Scientist: The target is a GIY-YIG domain-containing protein from Bacteria.
Target sequence: MISVKNIYLLPKVSGVYKVIDGQGTIIYVGQSKNIYRRWNNGHHILPKIIRECGDNTLIDWVEVPEWLLNRVENMTVSFYQPKFNRKTPPVV
Starting binder: DDDDDASEEERARRRAEARRPITARERRALQRQRRLMARKVRGASGRSRRIYRRALEFVEEVIRILSQ

Predicted starting complex, target first:
Amino acid sequence: MISVKNIYLLPKVSGVYKVIDGQGTIIYVGQSKNIYRRWNNGHHILPKIIRECGDNTLIDWVEVPEWLLNRVENMTVSFYQPKFNRKTPPVV
Amino acid sequence: DDDDDASEEERARRRAEARRPITARERRALQRQRRLMARKVRGASGRSRRIYRRALEFVEEVIRILSQ
Repeated sequence: MISVKNIYLLPKVSGVYKVIDGQGTIIYVGQSKNIYRRWNNGHHILPKIIRECGDNTLIDWVEVPEWLLNRVENMTVSFYQPKFNRKTPPVV
Repeated sequence: DDDDDASEEERARRRAEARRPITARERRALQRQRRLMARKVRGASGRSRRIYRRALEFVEEVIRILSQ
């Protein structure tokens, strides 16, 4: 687990990551075949995280093989229902 | 590979996939990752150990949830 100020320390591994605000709430979940590259090439969620949650926000991850990425990400999103993963609600 | 572009149909498929029981292959692969992380915890100290311990907790959480 590292601060979003220190994304250069993220590992060059395949895995699922979760973003944790200062209250301990899981606010975003994603996957990458290379977590370091994903976060250090201008991850588009980062400005939203800093704007809404500040730079005390933390990133945690689990390294998994590429064939498990979708499975682990889908489970983690389904379990935590992170607010930054939700899209505009369907029109009723 | 980010889910920002996913359609509602794809999101529904992902929710259904999340409810699927874990397979033996999936369990073995996750347990391998758990053991690797446990080894890193034993070999680390100070801040590095705390970082690896939280990662170990995450992989254990994944296994627990998928095994329900």
The structures and the binding outcomes discussed here are all computed; none has been measured.

The first mutant carries two swaps, D3W and E17D. The binder's Asp3, in the N-terminal loop, sits near the target's Glu73, acid beside acid. Its Glu17, on helix 1, makes a hydrogen bond to the target's Arg71 through its backbone. What is the predicted consequence for target engagement?

Colleague: Probably stronger engagement, by a plain margin, so this mutant becomes the running best. Trp3 now lies against the target's Glu73 and Asn74. Asp17 keeps the backbone bond to Arg71 and adds a hydrogen bond to Asn74, while the binder's Asp4 loses its packing against His44. Removing the acid-acid repulsion at Glu73 may help, but the two swaps arrive together and the gain can't be divided between them.

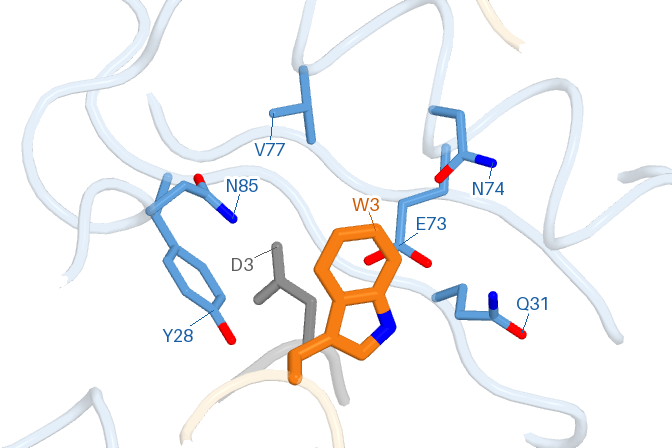
Close-up of D3W, with the old side chain in gray, the new one in orange and target residues, including Glu73 and Asn74, in blue. Here and below, any dashes link polar atoms that lie close in one sampled model; the text goes by what most predictions agree on, which may be fewer bonds.

Scientist: Next is F58P, on helix 3. The binder's Phe58 covers the target's Lys18, Asp60, Trp61 and Val62. How would you classify the effect on interface affinity: enhancing, neutral or detrimental?

Colleague: Neutral, as predicted, so the running best stays. Pro58 still touches Trp61 and Val62 but no longer reaches Lys18 or Asp60, and the binder's Arg54 loses its salt bridge with Asp60. Small contacts appear elsewhere, such as the binder's Arg11 against Lys87. Proline usually disturbs a helix, so a flat result is surprising, and the contacts don't really explain it.

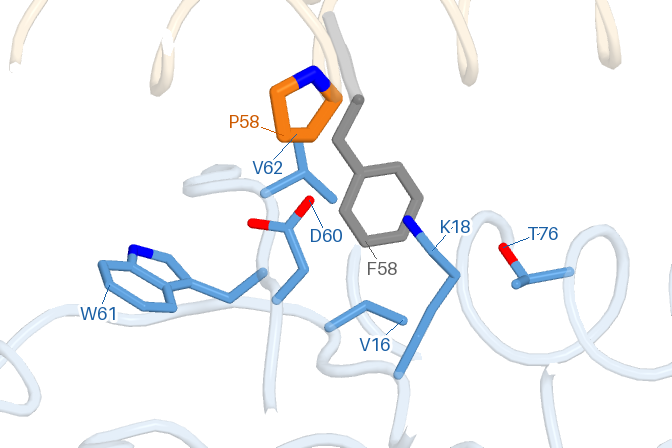
Close-up of F58P, with the target's Lys18, Asp60, Trp61 and Val62 among the residues drawn.

Scientist: Now a double mutant, D17F with L66E. The binder's Asp17 holds Arg71 through its backbone and Asn74 by a hydrogen bond. Leu66, near the end of helix 3, rests on the target's Met75. Could you say whether the binder attaches better than before?

Colleague: No, it is predicted to attach far less well, and the running best is unchanged. Phe17 keeps the backbone bond to Arg71 and leans on Arg71 and Asn74, but the hydrogen bond to Asn74 is gone. Glu66 gains a salt bridge with Arg71 and still touches Met75. One plausible cost is a charged side chain set against greasy Met75, but the pair doesn't show which swap does the damage.

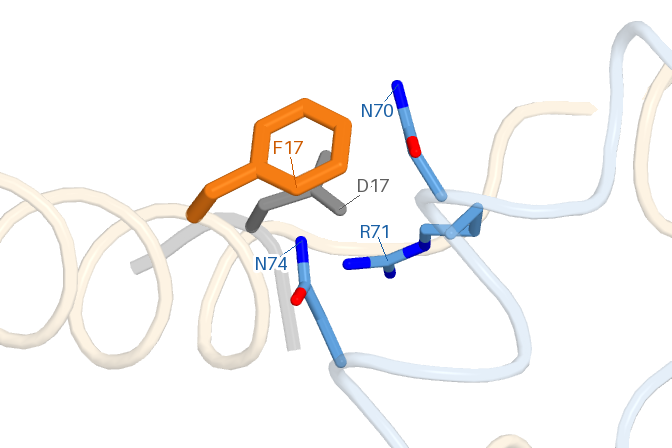
Close-up of D17F, with the target's Asn70, Arg71 and Asn74 drawn.

Scientist: Then take position 66 alone, with L66V. The starting point is again Leu66 against the target's Met75. Does binding survive intact?

Colleague: No, it weakens in the prediction, though not as drastically as in the double mutant. The running best keeps Leu66. Val66 still meets Met75, but the binder's neighbouring Val62 lets go of that same methionine, while Gln33 picks up the target's Pro65. Valine is smaller than leucine, so it probably fills the space around Met75 less well.

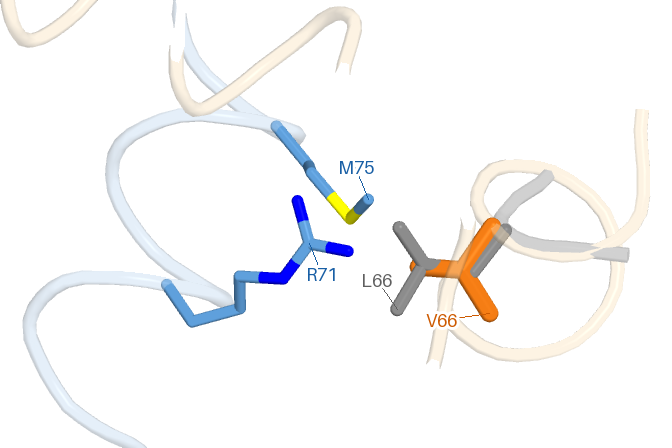
Close-up of L66V, with the target's Arg71 and Met75 drawn.

Scientist: R54S, on helix 3. The binder's Arg54 lies against the target's Met1 and forms a salt bridge with Asp60. Up, down or flat?

Colleague: Up, by a plain margin in the prediction, and this mutant is the new running best. Ser54 exchanges the salt bridge for a hydrogen bond to Asp60, stays against Met1 and adds a hydrogen bond to that residue's backbone. The binder's Met37 and Tyr52 now rest on Trp61, and Phe58 reaches Thr76. On the other side of the ledger, Gln33 loses a hydrogen bond to Glu63's backbone and Glu61 its packing on Tyr80. Perhaps the small polar side chain satisfies Asp60 while taking up less room than arginine.

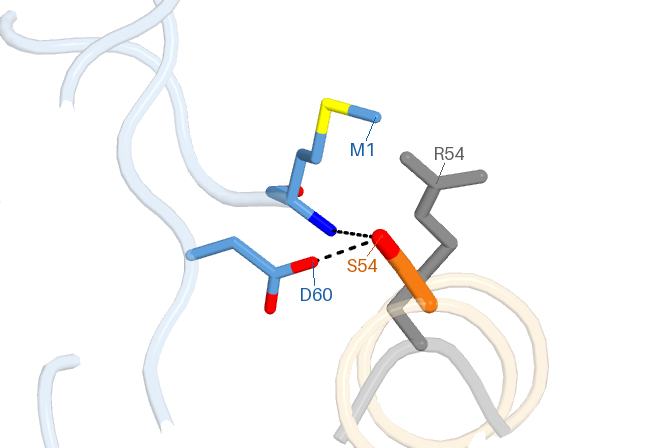
Close-up of R54S, with the target's Met1 and Asp60 drawn.

Scientist: D2N, in the N-terminal loop. The binder's Asp2 only grazes the target's Tyr28, His44 and Asn85. What consequence is predicted for engagement?

Colleague: Probably no change, so the running best stays. Asn2 makes a hydrogen bond to Asn70, and nearby the binder's Asp1 bonds to Tyr17 and Trp3 to Asn74. These extra polar contacts bring no predicted gain, possibly because a flexible loop holds them only loosely.

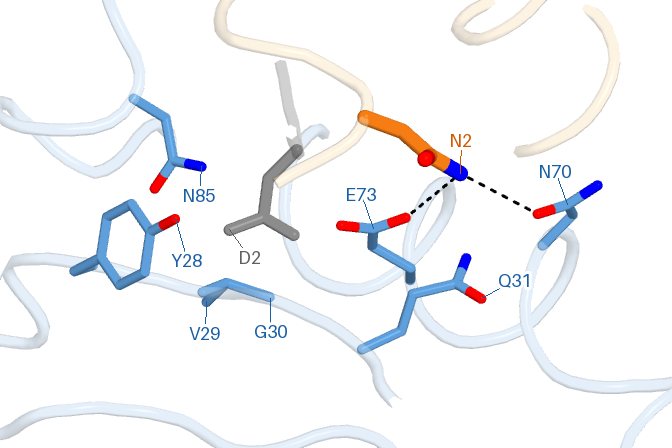
Close-up of D2N, with the target's Tyr28, Asn70, Glu73 and Asn85 among the residues drawn.

Scientist: D5E, a little further along that loop. The binder's Asp5 forms a salt bridge with the target's Lys87. Enhancing, neutral or detrimental?

Colleague: Neutral by prediction; the running best holds. Glu5 keeps the negative charge but now has only slight contact with Lys87. Meanwhile Trp3 gains a hydrogen bond to Asn74, and Asp4 settles against Asn85. Those gains may offset the lost salt bridge.

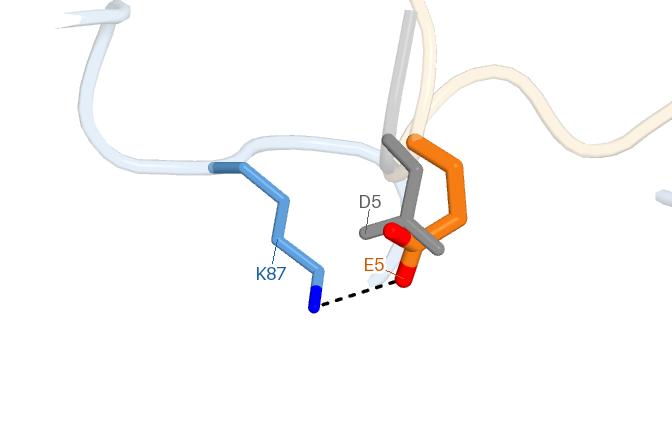
Close-up of D5E, with the target's Lys87 drawn.

Scientist: D1F, at the very first residue. The binder's Asp1 has no lasting contact with the target. Does this mutant attach any better?

Colleague: No, about as before in the prediction, and the running best is kept. Phe1 makes hydrogen bonds to Glu73 and Asn85, but through its backbone, so the aromatic ring itself earns no listed contact. The binder's Trp3, Asp4 and Arg14 also pick up hydrogen bonds, to Asn85, Lys87 and Asn74 in turn, without a predicted benefit.

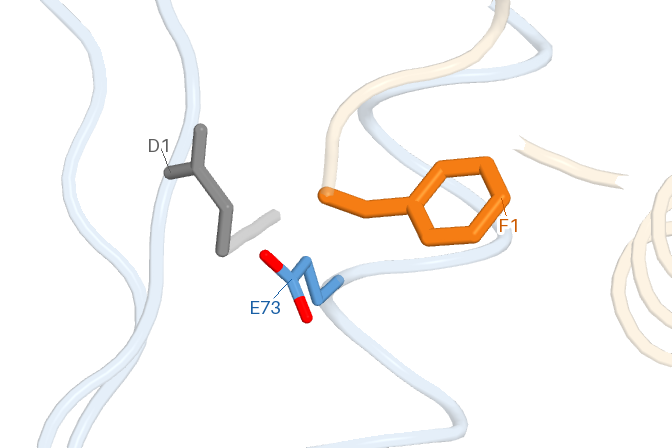
Close-up of D1F, with the old binder laid onto the new pose and the target's Glu73 drawn.

Scientist: D2N returns, this time with R50E on helix 3. The binder's Asp2 grazes Tyr28, His44 and Asn85, and its Arg50 just reaches the target's Met1. Does binding survive the pair intact?

Colleague: Yes, intact, according to the prediction, with no gain to carry forward. Asn2 has no lasting contact here, unlike its hydrogen bond to Asn70 in the single mutant, so that bond looks unreliable. Glu50 touches Met1 as faintly as arginine did. Reversing the charge probably matters little where the side chain has so little to do.

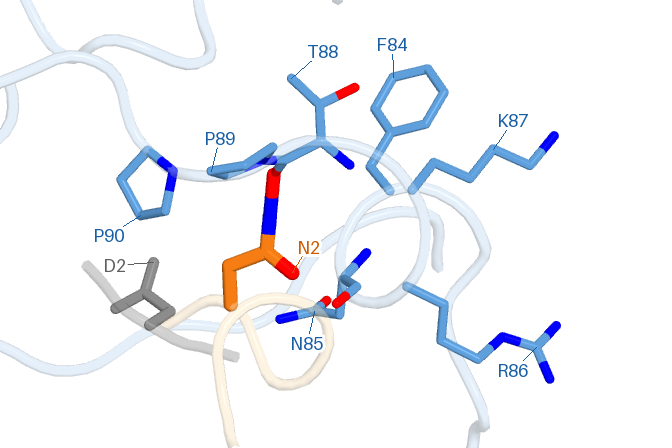
Close-up of D2N in the double mutant, with the target's Asn85, Lys87 and Thr88 among the residues drawn.

Scientist: D2G at the same loop position, replacing that grazing Asp2 with no side chain at all. Up, down or flat?

Colleague: Flat, as predicted, and the running best stays. Gly2 comes only faintly near Glu73. Since the aspartate holds nothing firmly in the running best, there is presumably little to lose.

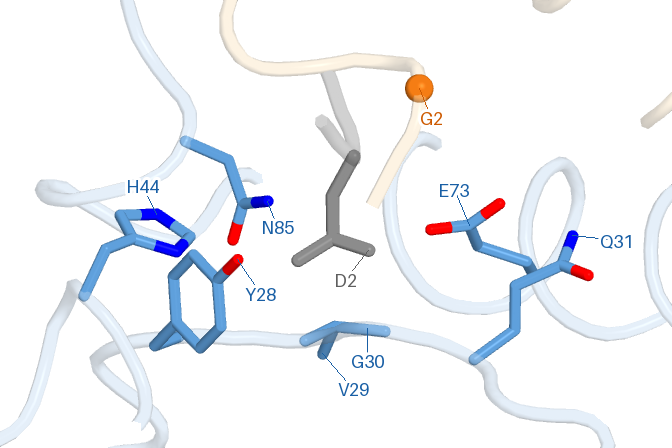
Close-up of D2G, with the target's Tyr28, His44, Glu73 and Asn85 among the residues drawn.

Scientist: A29V, on helix 2. The binder's Ala29 sits against the target's Trp67. What would you expect for engagement?

Colleague: Probably no change, so Ala29 remains in the running best. Val29 spreads its contact over Pro65, Trp67 and Leu68. The larger greasy side chain finds more surface, yet the prediction doesn't reward it, and the contacts don't say why.

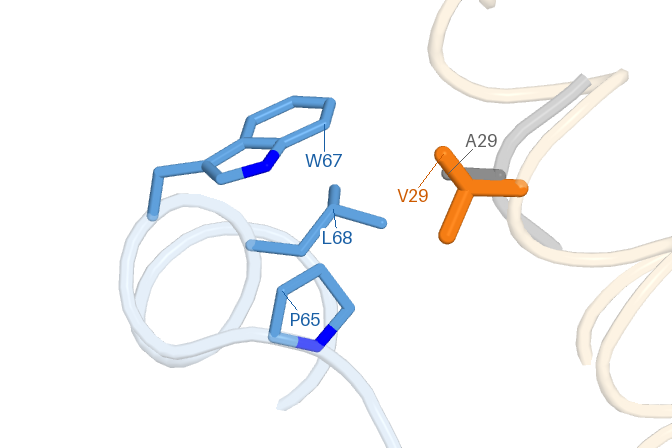
Close-up of A29V, with the target's Pro65, Trp67 and Leu68 drawn.

Scientist: I65V, on helix 3. The binder's Ile65 nestles against the target's Met75 and Phe79. How do you classify this swap?

Colleague: Neutral in the prediction; the running best keeps isoleucine. Val65 touches the same two residues, so the greasy character is preserved. Met37 and Tyr52 do lose their hold on Trp61, which suggests those two contacts aren't decisive by themselves.

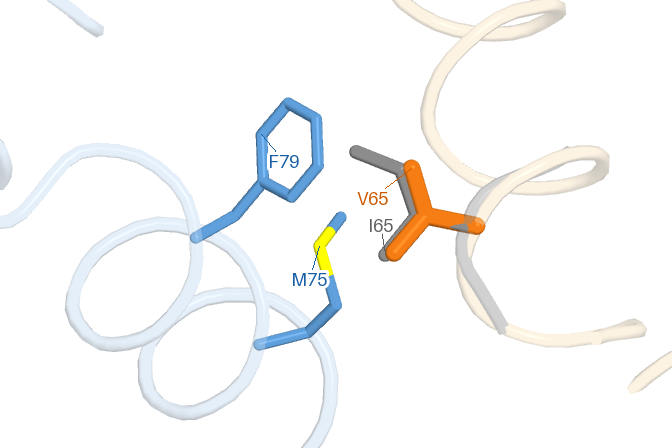
Close-up of I65V, with the target's Met75 and Phe79 drawn.

Scientist: D5Y, back in the loop, where the binder's Asp5 pairs with the target's Lys87. Does the mutant attach better than before?

Colleague: No, about as before, again as a prediction, and the running best is unchanged. Tyr5 gives up the salt bridge and lies against Pro89 and Pro90 instead. An aromatic ring suits prolines, which may compensate for the lost charge pairing.

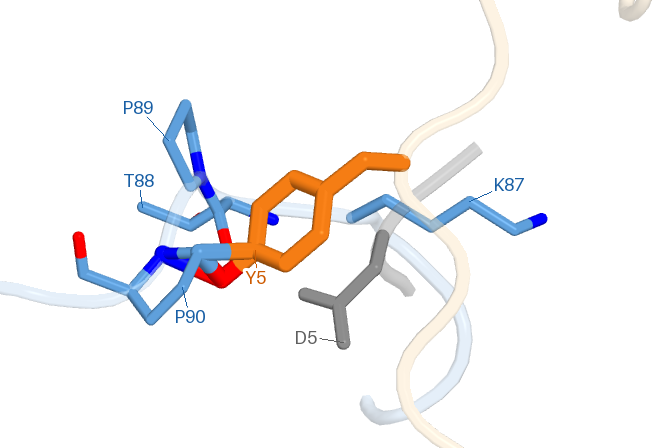
Close-up of D5Y, with the target's Lys87, Thr88, Pro89 and Pro90 drawn.

Scientist: D4E, next door. The binder's Asp4 rests on the target's Lys87. Does binding survive this swap?

Colleague: Yes, and it is predicted to improve plainly, giving a new running best. Glu4 forms hydrogen bonds to Tyr28 and His44, lies against Tyr28 and Asn85, and bonds to Thr88 through its backbone. Around it, the binder's Asp2 gains a salt bridge with Arg38, Trp3 a hydrogen bond to Asn74, and Arg11 one to Asn85's backbone. Glutamate keeps the acid but is longer, which probably helps it reach this polar pocket.

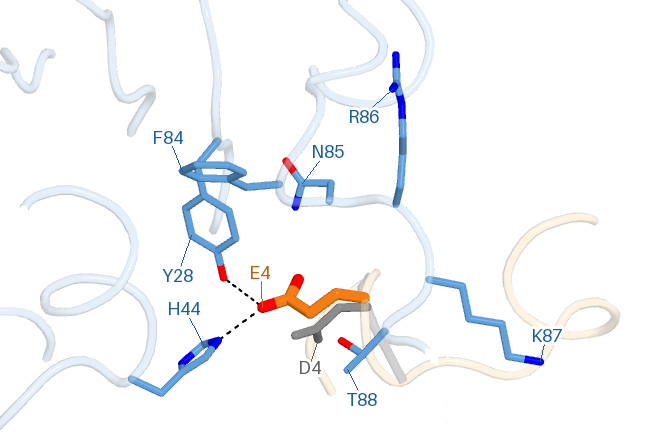
Close-up of D4E, with the target's Tyr28, His44, Asn85 and Thr88 among the residues drawn.

Scientist: I65L, where the binder's Ile65 still touches Met75 and Phe79. Up, down or flat?

Colleague: Flat in the prediction, so isoleucine stays in the running best. Leu65 meets the same two target residues. The two side chains are equal in size and similarly greasy, which fits the result.

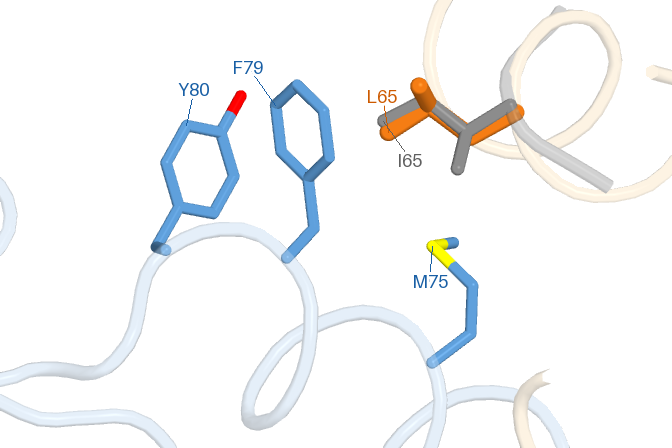
Close-up of I65L, with the target's Met75, Phe79 and Tyr80 drawn.

Scientist: R20Q, in the loop between helices 1 and 2. The binder's Arg20 lies along the target's Arg71, like charge beside like charge, and also bonds to it through its backbone. What consequence is predicted?

Colleague: Probably no change, and the running best stands. Gln20 keeps the backbone bond and removes the charge clash, but loses the packing against Arg71. Those effects may cancel.

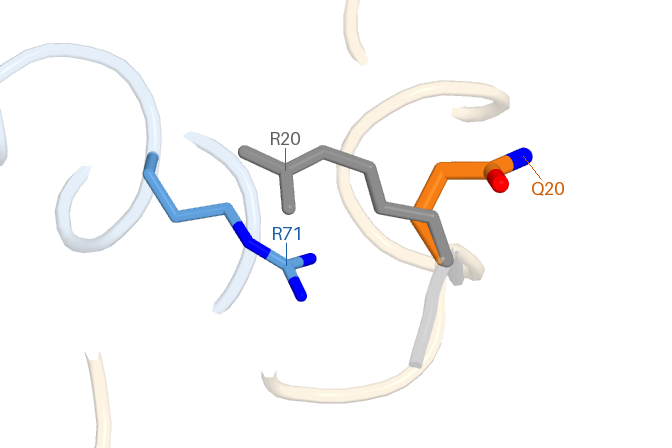
Close-up of R20Q, with the target's Arg71 drawn.

Scientist: Which design comes out best overall, and what does it teach?

Colleague: The D4E mutant, which carries D3W, E17D, R54S and D4E together. It is predicted to bind far better than the starting design.
Final binder: DDWEDASEEERARRRADARRPITARERRALQRQRRLMARKVRGASGRSRRIYRSALEFVEEVIRILSQ

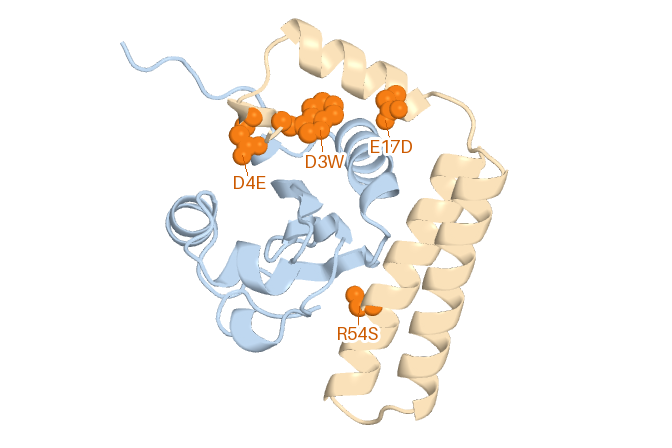
The whole final complex, with the target in pale blue, the binder in pale orange and the side chains that differ from the start as orange spheres.

Scientist: So what does this target want from a binder?

Colleague: The predictions favor a greasy face on helix 3. Leu66 matters most clearly there: shortening it to valine weakens predicted binding, and the mutant with glutamate there fares far worse, though D17F shares the blame. Position 65 accepts isoleucine, valine or leucine against Met75 and Phe79. Phe58 covers a broad patch around Trp61, yet proline is tolerated.

At position 54, facing Asp60 and Met1, a small polar serine is favored over arginine. At position 4, a glutamate long enough to reach Tyr28 and His44 is favored over aspartate. Tryptophan at 3, near Glu73 and Asn74, and aspartate at 17, bonding to Asn74, are favored as a pair; their separate shares are unknown.

Positions 1, 2, 5, 20 and 29 look forgiving in the swaps tried, so extra contacts there don't promise a gain. What to avoid is trimming Leu66 or putting a charge in its place, and, with less certainty, a bulky greasy residue at 17.